# Sequence changes in a minibinder designed against pyrophosphatase

The target was a pyrophosphatase.

Target sequence: MKFLHNIIGTSYDCTAHEPNRSPVFVLNKLGEEICELSDVFHGIASSEPLNGEVADVIISAIDLLYVMDFTDQQLHGCMTKEELIDSVQTRLGMHSNCSPEYLEEDWFRLIDREPQKHLNLIHHYHGRIIRLCNQPYRSEDVLERLVAQLITQVARMACGEGALHGNCTMATRIKVEQAFNHKVEKWRTKFGL

Starting binder sequence: SARRERRKAFAERAYAKWSELAKERGAKSPRIPWFIRWLARMIEALSSGDDDDLDDDDELLRR

Backbone model:
Amino acid sequence: MKFLHNIIGTSYDCTAHEPNRSPVFVLNKLGEEICELSDVFHGIASSEPLNGEVADVIISAIDLLYVMDFTDQQLHGCMTKEELIDSVQTRLGMHSNCSPEYLEEDWFRLIDREPQKHLNLIHHYHGRIIRLCNQPYRSEDVLERLVAQLITQVARMACGEGALHGNCTMATRIKVEQAFNHKVEKWRTKFGL
Amino acid sequence: SARRERRKAFAERAYAKWSELAKERGAKSPRIPWFIRWLARMIEALSSGDDDDLDDDDELLRR
């Protein structure tokens, strides 16, 4: 699975295209996507499959981290695109409950049959992210830690066929990767990339 | 733990890579030295046996 590189690269491309894009807009988008994830989970009328909403939340969370903490590094010519992608991946991996080398696969390795607990944690980390983004000053690494923790909970909600053993099947990995690829391509098209 | 040792080894490899990059790029990018210092702090935390920031929030909210 290679969705992190694609998401972060798209955040870079969006910032290159529109250097003044708003962190507030991305924070609001994250909240909208979490609401849609909750709607799909609770069976409220939605045309979006659960894995699609999982992808949308993860995309928005990573883009928020990028816009808040990496825009300055990009715009002042300090790091290349690949260096920025590597830096974001490294920082997310160090704050996750997963092995940093296999972060994407480890996030989706275990799919929990009790997704309500994960949804509760998603709302909790979302609230902490909102509170942090509204502060005039914040400590180093706090946003990336909260984003990594949010992503971990969101990934565990992904639908999995035959997940009685708690392991992601090959069929589920393919569906998850297809969902990420689809959502990124829609994002790029909508943004004019 | 094995997970902690893997994360430490990863952080040490990243530290070495970014330190070499800083030599090649010189002191023109202030974000590279900051990131190297961040990696050094993470290596120190993982070496001290302090696991709190890896699991505590997740465990607290699973209740």

All structures and shifts in binding described here were computational predictions, and none was checked by experiment.

## Mutant 1: p.Arg25Ala

The change p.Arg25Ala was predicted to be harmful relative to the starting design. It reduced a long, positively charged side chain in binder helix 1 to a methyl group. Neither sequence could be placed reliably on the target, so the comparison was tentative and no contact could explain it. The starting design remained the current lead.

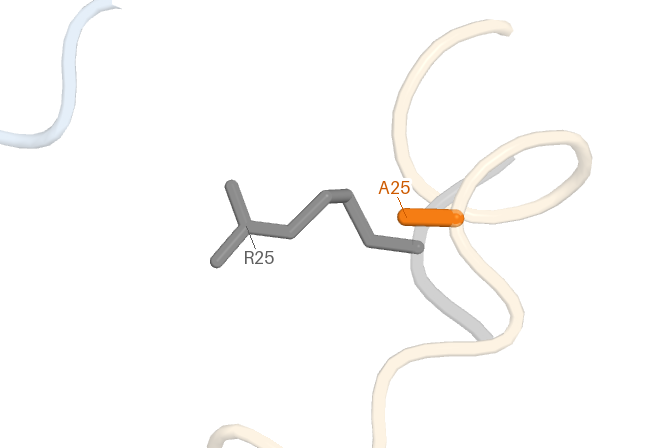
Close-up of p.Arg25Ala with the earlier binder superposed on the new pose, showing the old side chain in gray and the new one in orange, with no target residue (blue in these close-ups) near enough to draw. Each close-up shows one of several predicted models, with close polar atoms joined by dashes; the text follows the consensus of the predictions, so the two can differ.

## Mutant 2: p.Arg31Gly

Predicted affinity was lower with p.Arg31Gly, and the change was not kept. Glycine removed a positive charge from binder helix 2 and allowed more backbone freedom. The binding geometry was uncertain both before and after, which left the cause unknown.

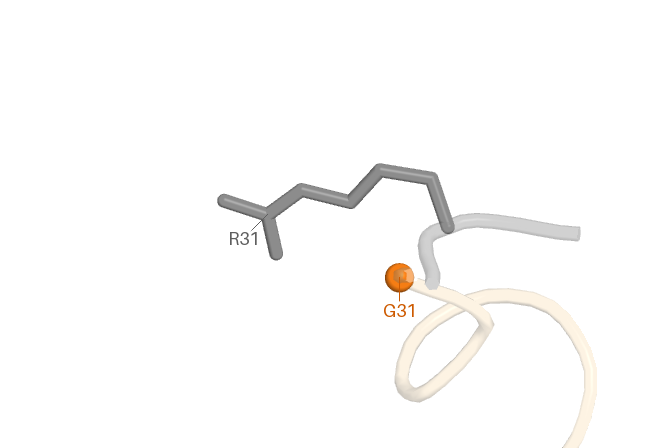
Close-up of p.Arg31Gly with the earlier binder superposed on the new pose and no target residue within drawing range.

## Mutant 3: p.Leu54Gln

In a binder loop, p.Leu54Gln was predicted to be harmless but brought no gain. Exchanging a hydrophobic side chain for a polar amide still gave no trustworthy model of the complex, and the current lead stood.

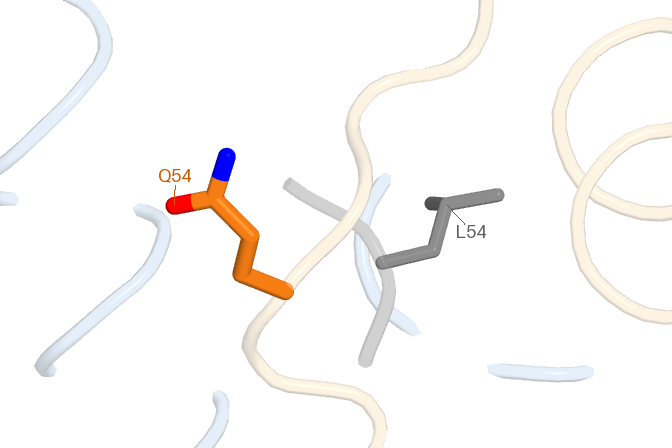
Close-up of p.Leu54Gln, with the earlier binder overlaid on the new pose and no target residue close enough to appear.

## Mutant 4: p.Ala11Val and p.Lys17Gln

Together, p.Ala11Val and p.Lys17Gln were computed to be unfavorable. Both lay in binder helix 1, where the first added branched bulk and the second removed a positive charge. With the placement still unresolved and neither change tested alone, the effect could not be assigned, and both were dropped.

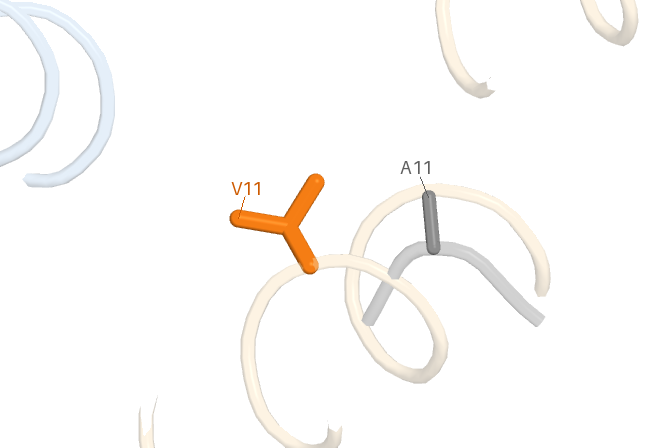
Close-up of p.Ala11Val, with the earlier binder overlaid on the new pose and no target residue near enough to show.

## Mutant 5: p.Phe35Tyr and p.Leu54Phe

The combination of p.Phe35Tyr and p.Leu54Phe lowered predicted affinity. It added a hydroxyl to an aromatic ring in binder helix 2 and put a new ring in the loop. No dependable interface emerged to distinguish their effects, and neither was retained.

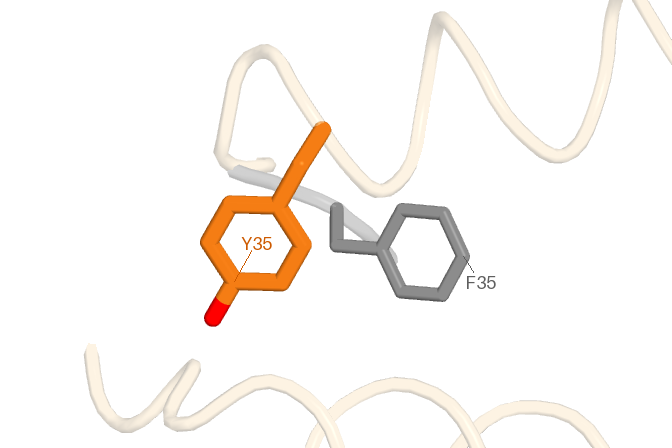
Close-up of p.Phe35Tyr, with the earlier binder superposed on the new pose and no target residue in range.

## Mutant 6: p.Phe35Arg

The single change p.Phe35Arg was predicted to be harmful and was discarded. A flexible cation replaced the hydrophobic ring in binder helix 2. A preference for nonpolar character here was plausible, but the pose remained too doubtful to support a structural explanation.

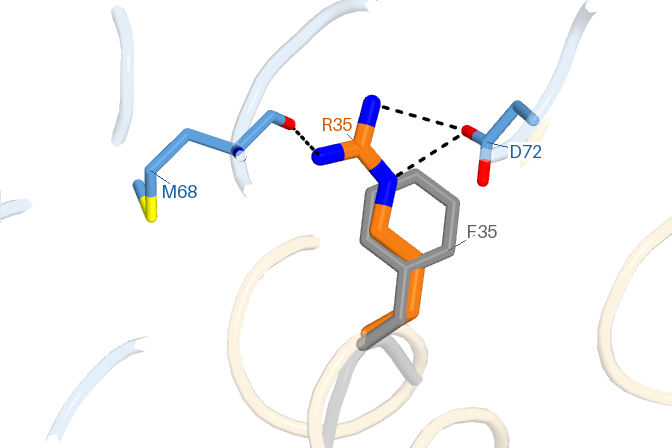
Close-up of p.Phe35Arg near target Met68 and Asp72, with the earlier binder superposed on the new pose.

## Mutant 7: p.Arg7Lys

With p.Arg7Lys, predicted affinity was higher, and the binder now adopted a well-defined position on the target. Lys7, in binder helix 1, hydrogen-bonded to the backbone of target Met94 and Ser96 and packed against Pro100, where a target helix gave way to a loop.

Backbone carbonyls at the end of a helix often welcome a positive group. Arginine carried the same charge, so the compact ammonium tip of lysine may simply have fitted better than a broad guanidinium, although the old contacts were unavailable for comparison. This mutant became the current lead.

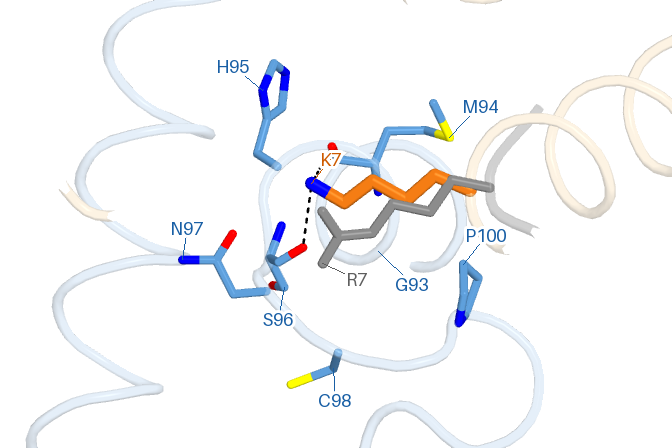
Close-up of p.Arg7Lys beside the target segment that includes Met94, Ser96 and Pro100.

## Mutant 8: p.Ala14Gln

The change p.Ala14Gln was computed to be favorable. In binder helix 1, Ala14 had only grazed target Thr90, whereas the longer glutamine formed hydrogen bonds with both Asp86 and Thr90. Its amide, able to donate and accept such bonds, appeared well suited to these polar residues on one face of a target helix. Although binder Trp38 lost its packing against target Asp141, the change was carried forward alongside Lys7.

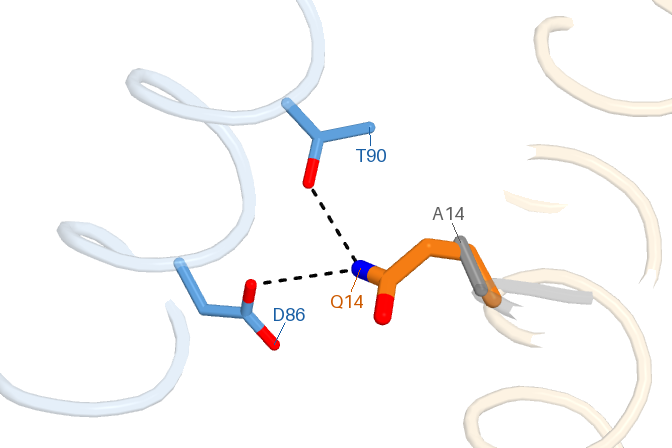
Close-up of p.Ala14Gln with target Asp86 and Thr90.

## Mutant 9: p.Phe35Met

Predicted affinity was essentially unchanged by p.Phe35Met. Methionine in binder helix 2 lay against target Ser87, Thr90 and Arg91, just as phenylalanine had. This suggested that a sizeable nonpolar side chain could cover the patch without being aromatic.

Elsewhere, binder Gln14 gained packing against target Thr90, and binder Leu61 lost contact with target His118. Binder Arg31 gave up both a salt bridge to target Glu140 and a repulsive approach to target Arg91. The current lead kept Phe35.

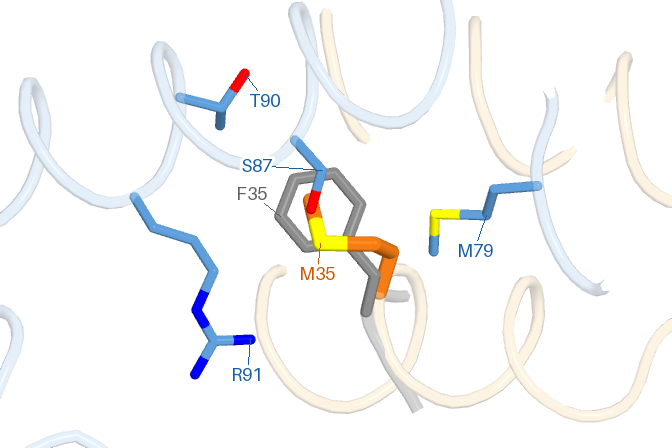
Close-up of p.Phe35Met with target Met79, Ser87, Thr90 and Arg91.

## Mutant 10: p.Ala11Trp

The change p.Ala11Trp was predicted to be severely harmful. Ala11, in binder helix 1, had rested against target Met94, and with tryptophan the complex could no longer be modelled reliably. The helix probably approached the target too closely here to admit an indole ring. The earlier mutant containing Val11 was consistent with a size limit, but its second change and uncertain pose made it weak evidence. Alanine was retained.

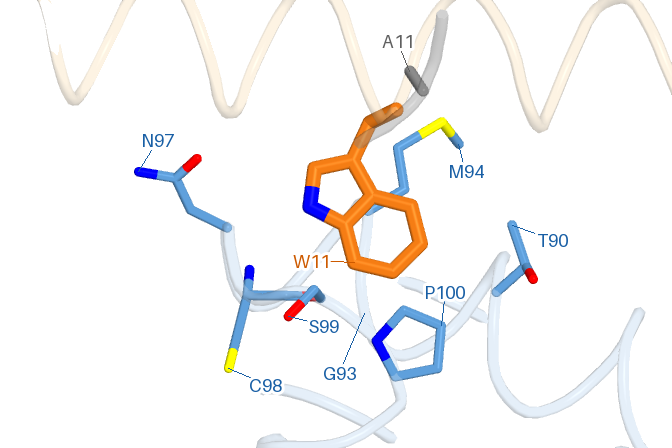
Close-up of p.Ala11Trp with target residues including Thr90, Gly93, Met94 and Pro100.

## Mutant 11: p.Arg31Gly and p.Asp57Glu

Predicted affinity was much higher when p.Arg31Gly and p.Asp57Glu were introduced together. In binder helix 2, Arg31 had packed against target Gln73 and formed a salt bridge with Glu140, but it also sat near the like charge of target Arg91. Gly31 instead made a main-chain hydrogen bond with the backbone of Cys78 in a target loop. In binder helix 3, Asp57 had only brushed target Leu121, Gln149 and Gln153, and the longer Glu57 had similarly faint contact with Tyr125.

Neighboring binder residues also engaged: Ser29 hydrogen-bonded to target Glu83, Ile32 packed against that glutamate, and Phe35 reached target Met79. Hydrogen bonds were lost from binder Arg3 to target Asn97 and from binder Gln14 to target Asp86 and Thr90.

Removing the arginine may have relieved repulsion and let the backbones meet. However, p.Arg31Gly alone had been computed to be unfavorable in the starting design, so any benefit from it depended on context, and p.Asp57Glu was never tested separately. Credit therefore went to the pair, and both entered the current lead.

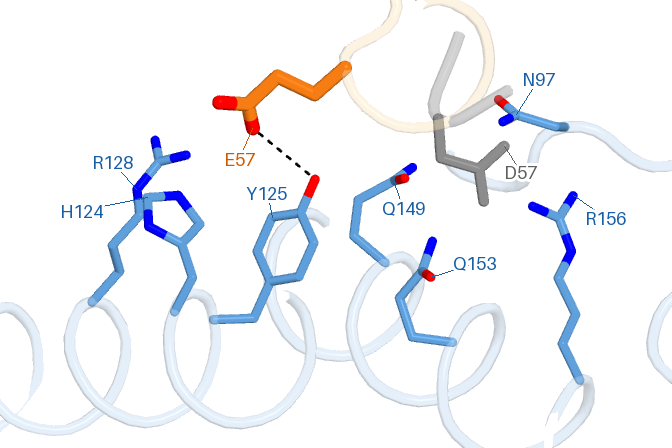
Close-up of p.Asp57Glu with target residues including Tyr125, Gln149, Gln153 and Arg156.

## Mutant 12: p.Met42Glu

The change p.Met42Glu was computed to be strongly unfavorable and was not adopted. Met42, in binder helix 2, had made only marginal contact with target Met94, His95 and Asp141, yet the glutamate mutant had no reliable binding geometry. Those light contacts did not by themselves explain so large an effect. A carboxylate may have been repelled by Asp141 or been costly to shield from water beside Met94.

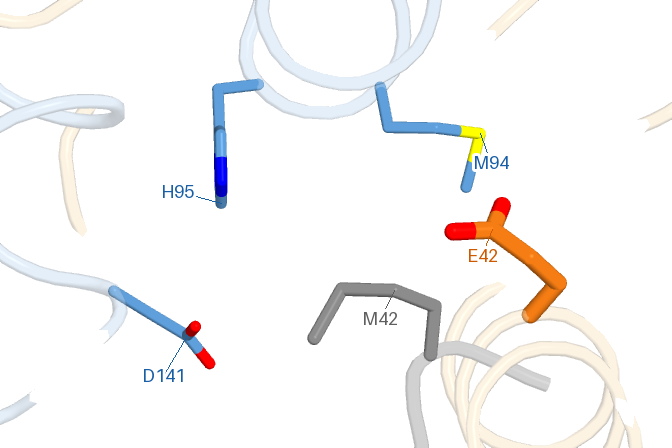
Close-up of p.Met42Glu with target Met94, His95 and Asp141, the mutant being superposed on the earlier design's pose.

## Mutant 13: p.Arg6Glu

The charge reversal p.Arg6Glu was predicted to be neutral. Arg6, in binder helix 1, had skimmed target Ser99, whereas glutamate packed against that loop residue and hydrogen-bonded to it. Binder Arg3 gained packing with target Cys98, binder Asp53 a salt bridge to target Arg145, and binder Glu57 a hydrogen bond to target Gln153. Meanwhile, binder Trp38 stopped packing against target Glu144. The added contacts yielded no net predicted benefit, and Arg6 stayed.

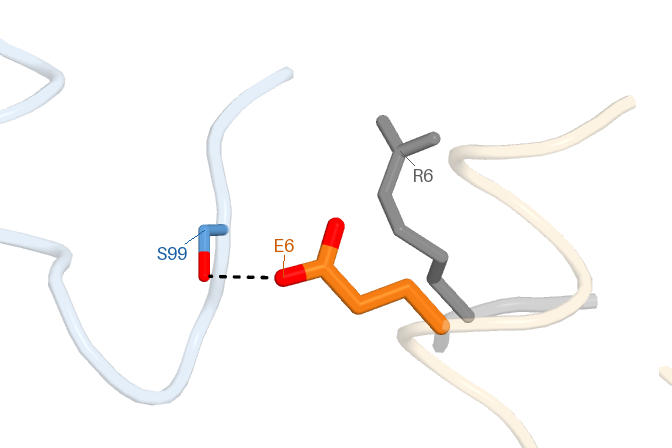
Close-up of p.Arg6Glu with target Ser99.

## Mutant 14: p.Arg25Tyr

Predicted affinity was far lower with p.Arg25Tyr. Arg25, in binder helix 1, had formed a salt bridge with target Glu83, while the uncharged tyrosine found no lasting partner. Binder Ser29 also lost its hydrogen bond to Glu83. Restored hydrogen bonds from binder Arg3 to target Asn97, and from binder Gln14 to target Asp86 and Thr90, did not compensate.

The positive charge probably helped anchor this region on Glu83, an inference that also fitted the more tentative result for p.Arg25Ala. The current lead kept arginine.

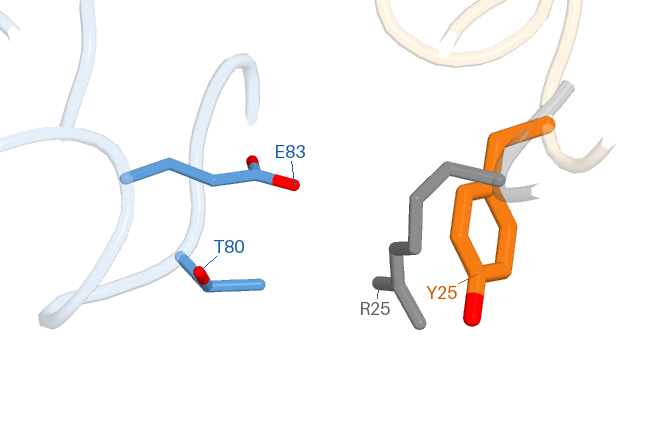
Close-up of p.Arg25Tyr with target Thr80 and Glu83.

## Mutant 15: p.Arg62Gln

The change p.Arg62Gln was predicted to be harmless, with no advantage over the current lead. Arg62, near the end of binder helix 3, had no persistent target contact, and glutamine came only fleetingly against target Ile111. Binder Glu57 gained packing with target Tyr125, while binder Ile32 lost it with target Glu83. The position appeared peripheral, and the change was not kept.

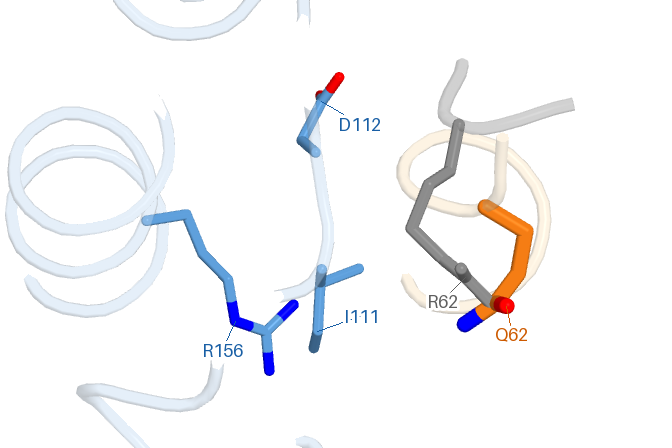
Close-up of p.Arg62Gln with target Ile111, Asp112 and Arg156.

## Final design

Mutant 11 was the best design overall, carrying p.Arg7Lys, p.Ala14Gln, p.Arg31Gly and p.Asp57Glu. Its predicted affinity was much higher than that of the starting design, and its interface was modelled with confidence.

Final binder sequence: SARRERKKAFAERQYAKWSELAKERGAKSPGIPWFIRWLARMIEALSSGDDDDLDDEDELLRR

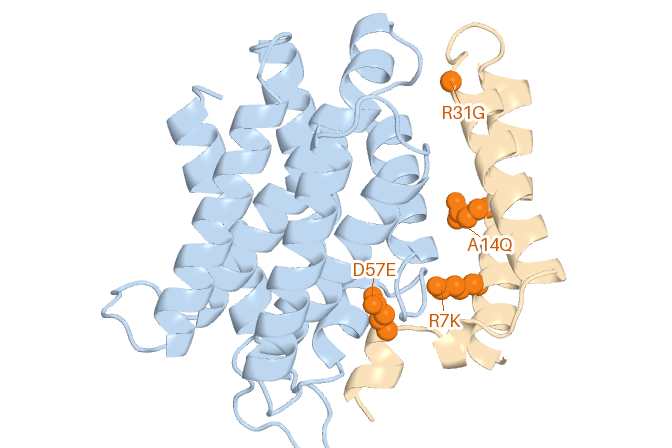
The whole final complex, with the target in pale blue, the binder in pale orange and side chains that differ from the start as orange spheres.

## What the predictions favored for this target

The predictions favored a binder that covered the target helix from Glu83 to His95 and its flanking loops. In binder helix 1, they supported lysine at position 7 for the backbone of target Met94 and Ser96, a small residue at 11 against Met94, and arginine at 25 for Glu83. Gln14 was predicted to be helpful when introduced, although its hydrogen bonds did not persist in the final model.

In binder helix 2, position 35 suited a large nonpolar side chain, phenylalanine or methionine, over target Ser87, Thr90 and Arg91. Gly31, bonded to the backbone of target Cys78, was favored in combination with Glu57 in the design that already carried Lys7 and Gln14.

Other contacts in the final model were not tested individually. Binder Phe10, Trp18 and Trp38 supplied aromatic packing, including against target Pro100, Ser87 and Met94, respectively. Binder Arg13, Lys17 and Arg41 paired with the target's acidic Glu101, Asp86 and Glu140/Asp141, respectively. In helix 3, binder Asp58 paired with target Arg156, and binder Leu61 lay against target Leu121.

The predictions argued against a bulky ring at binder position 11, an acid at 42, loss of the positive charge at 25 and, less certainly, arginine at 35. Binder positions 6 and 62 tolerated the changes tried but offered no predicted gain.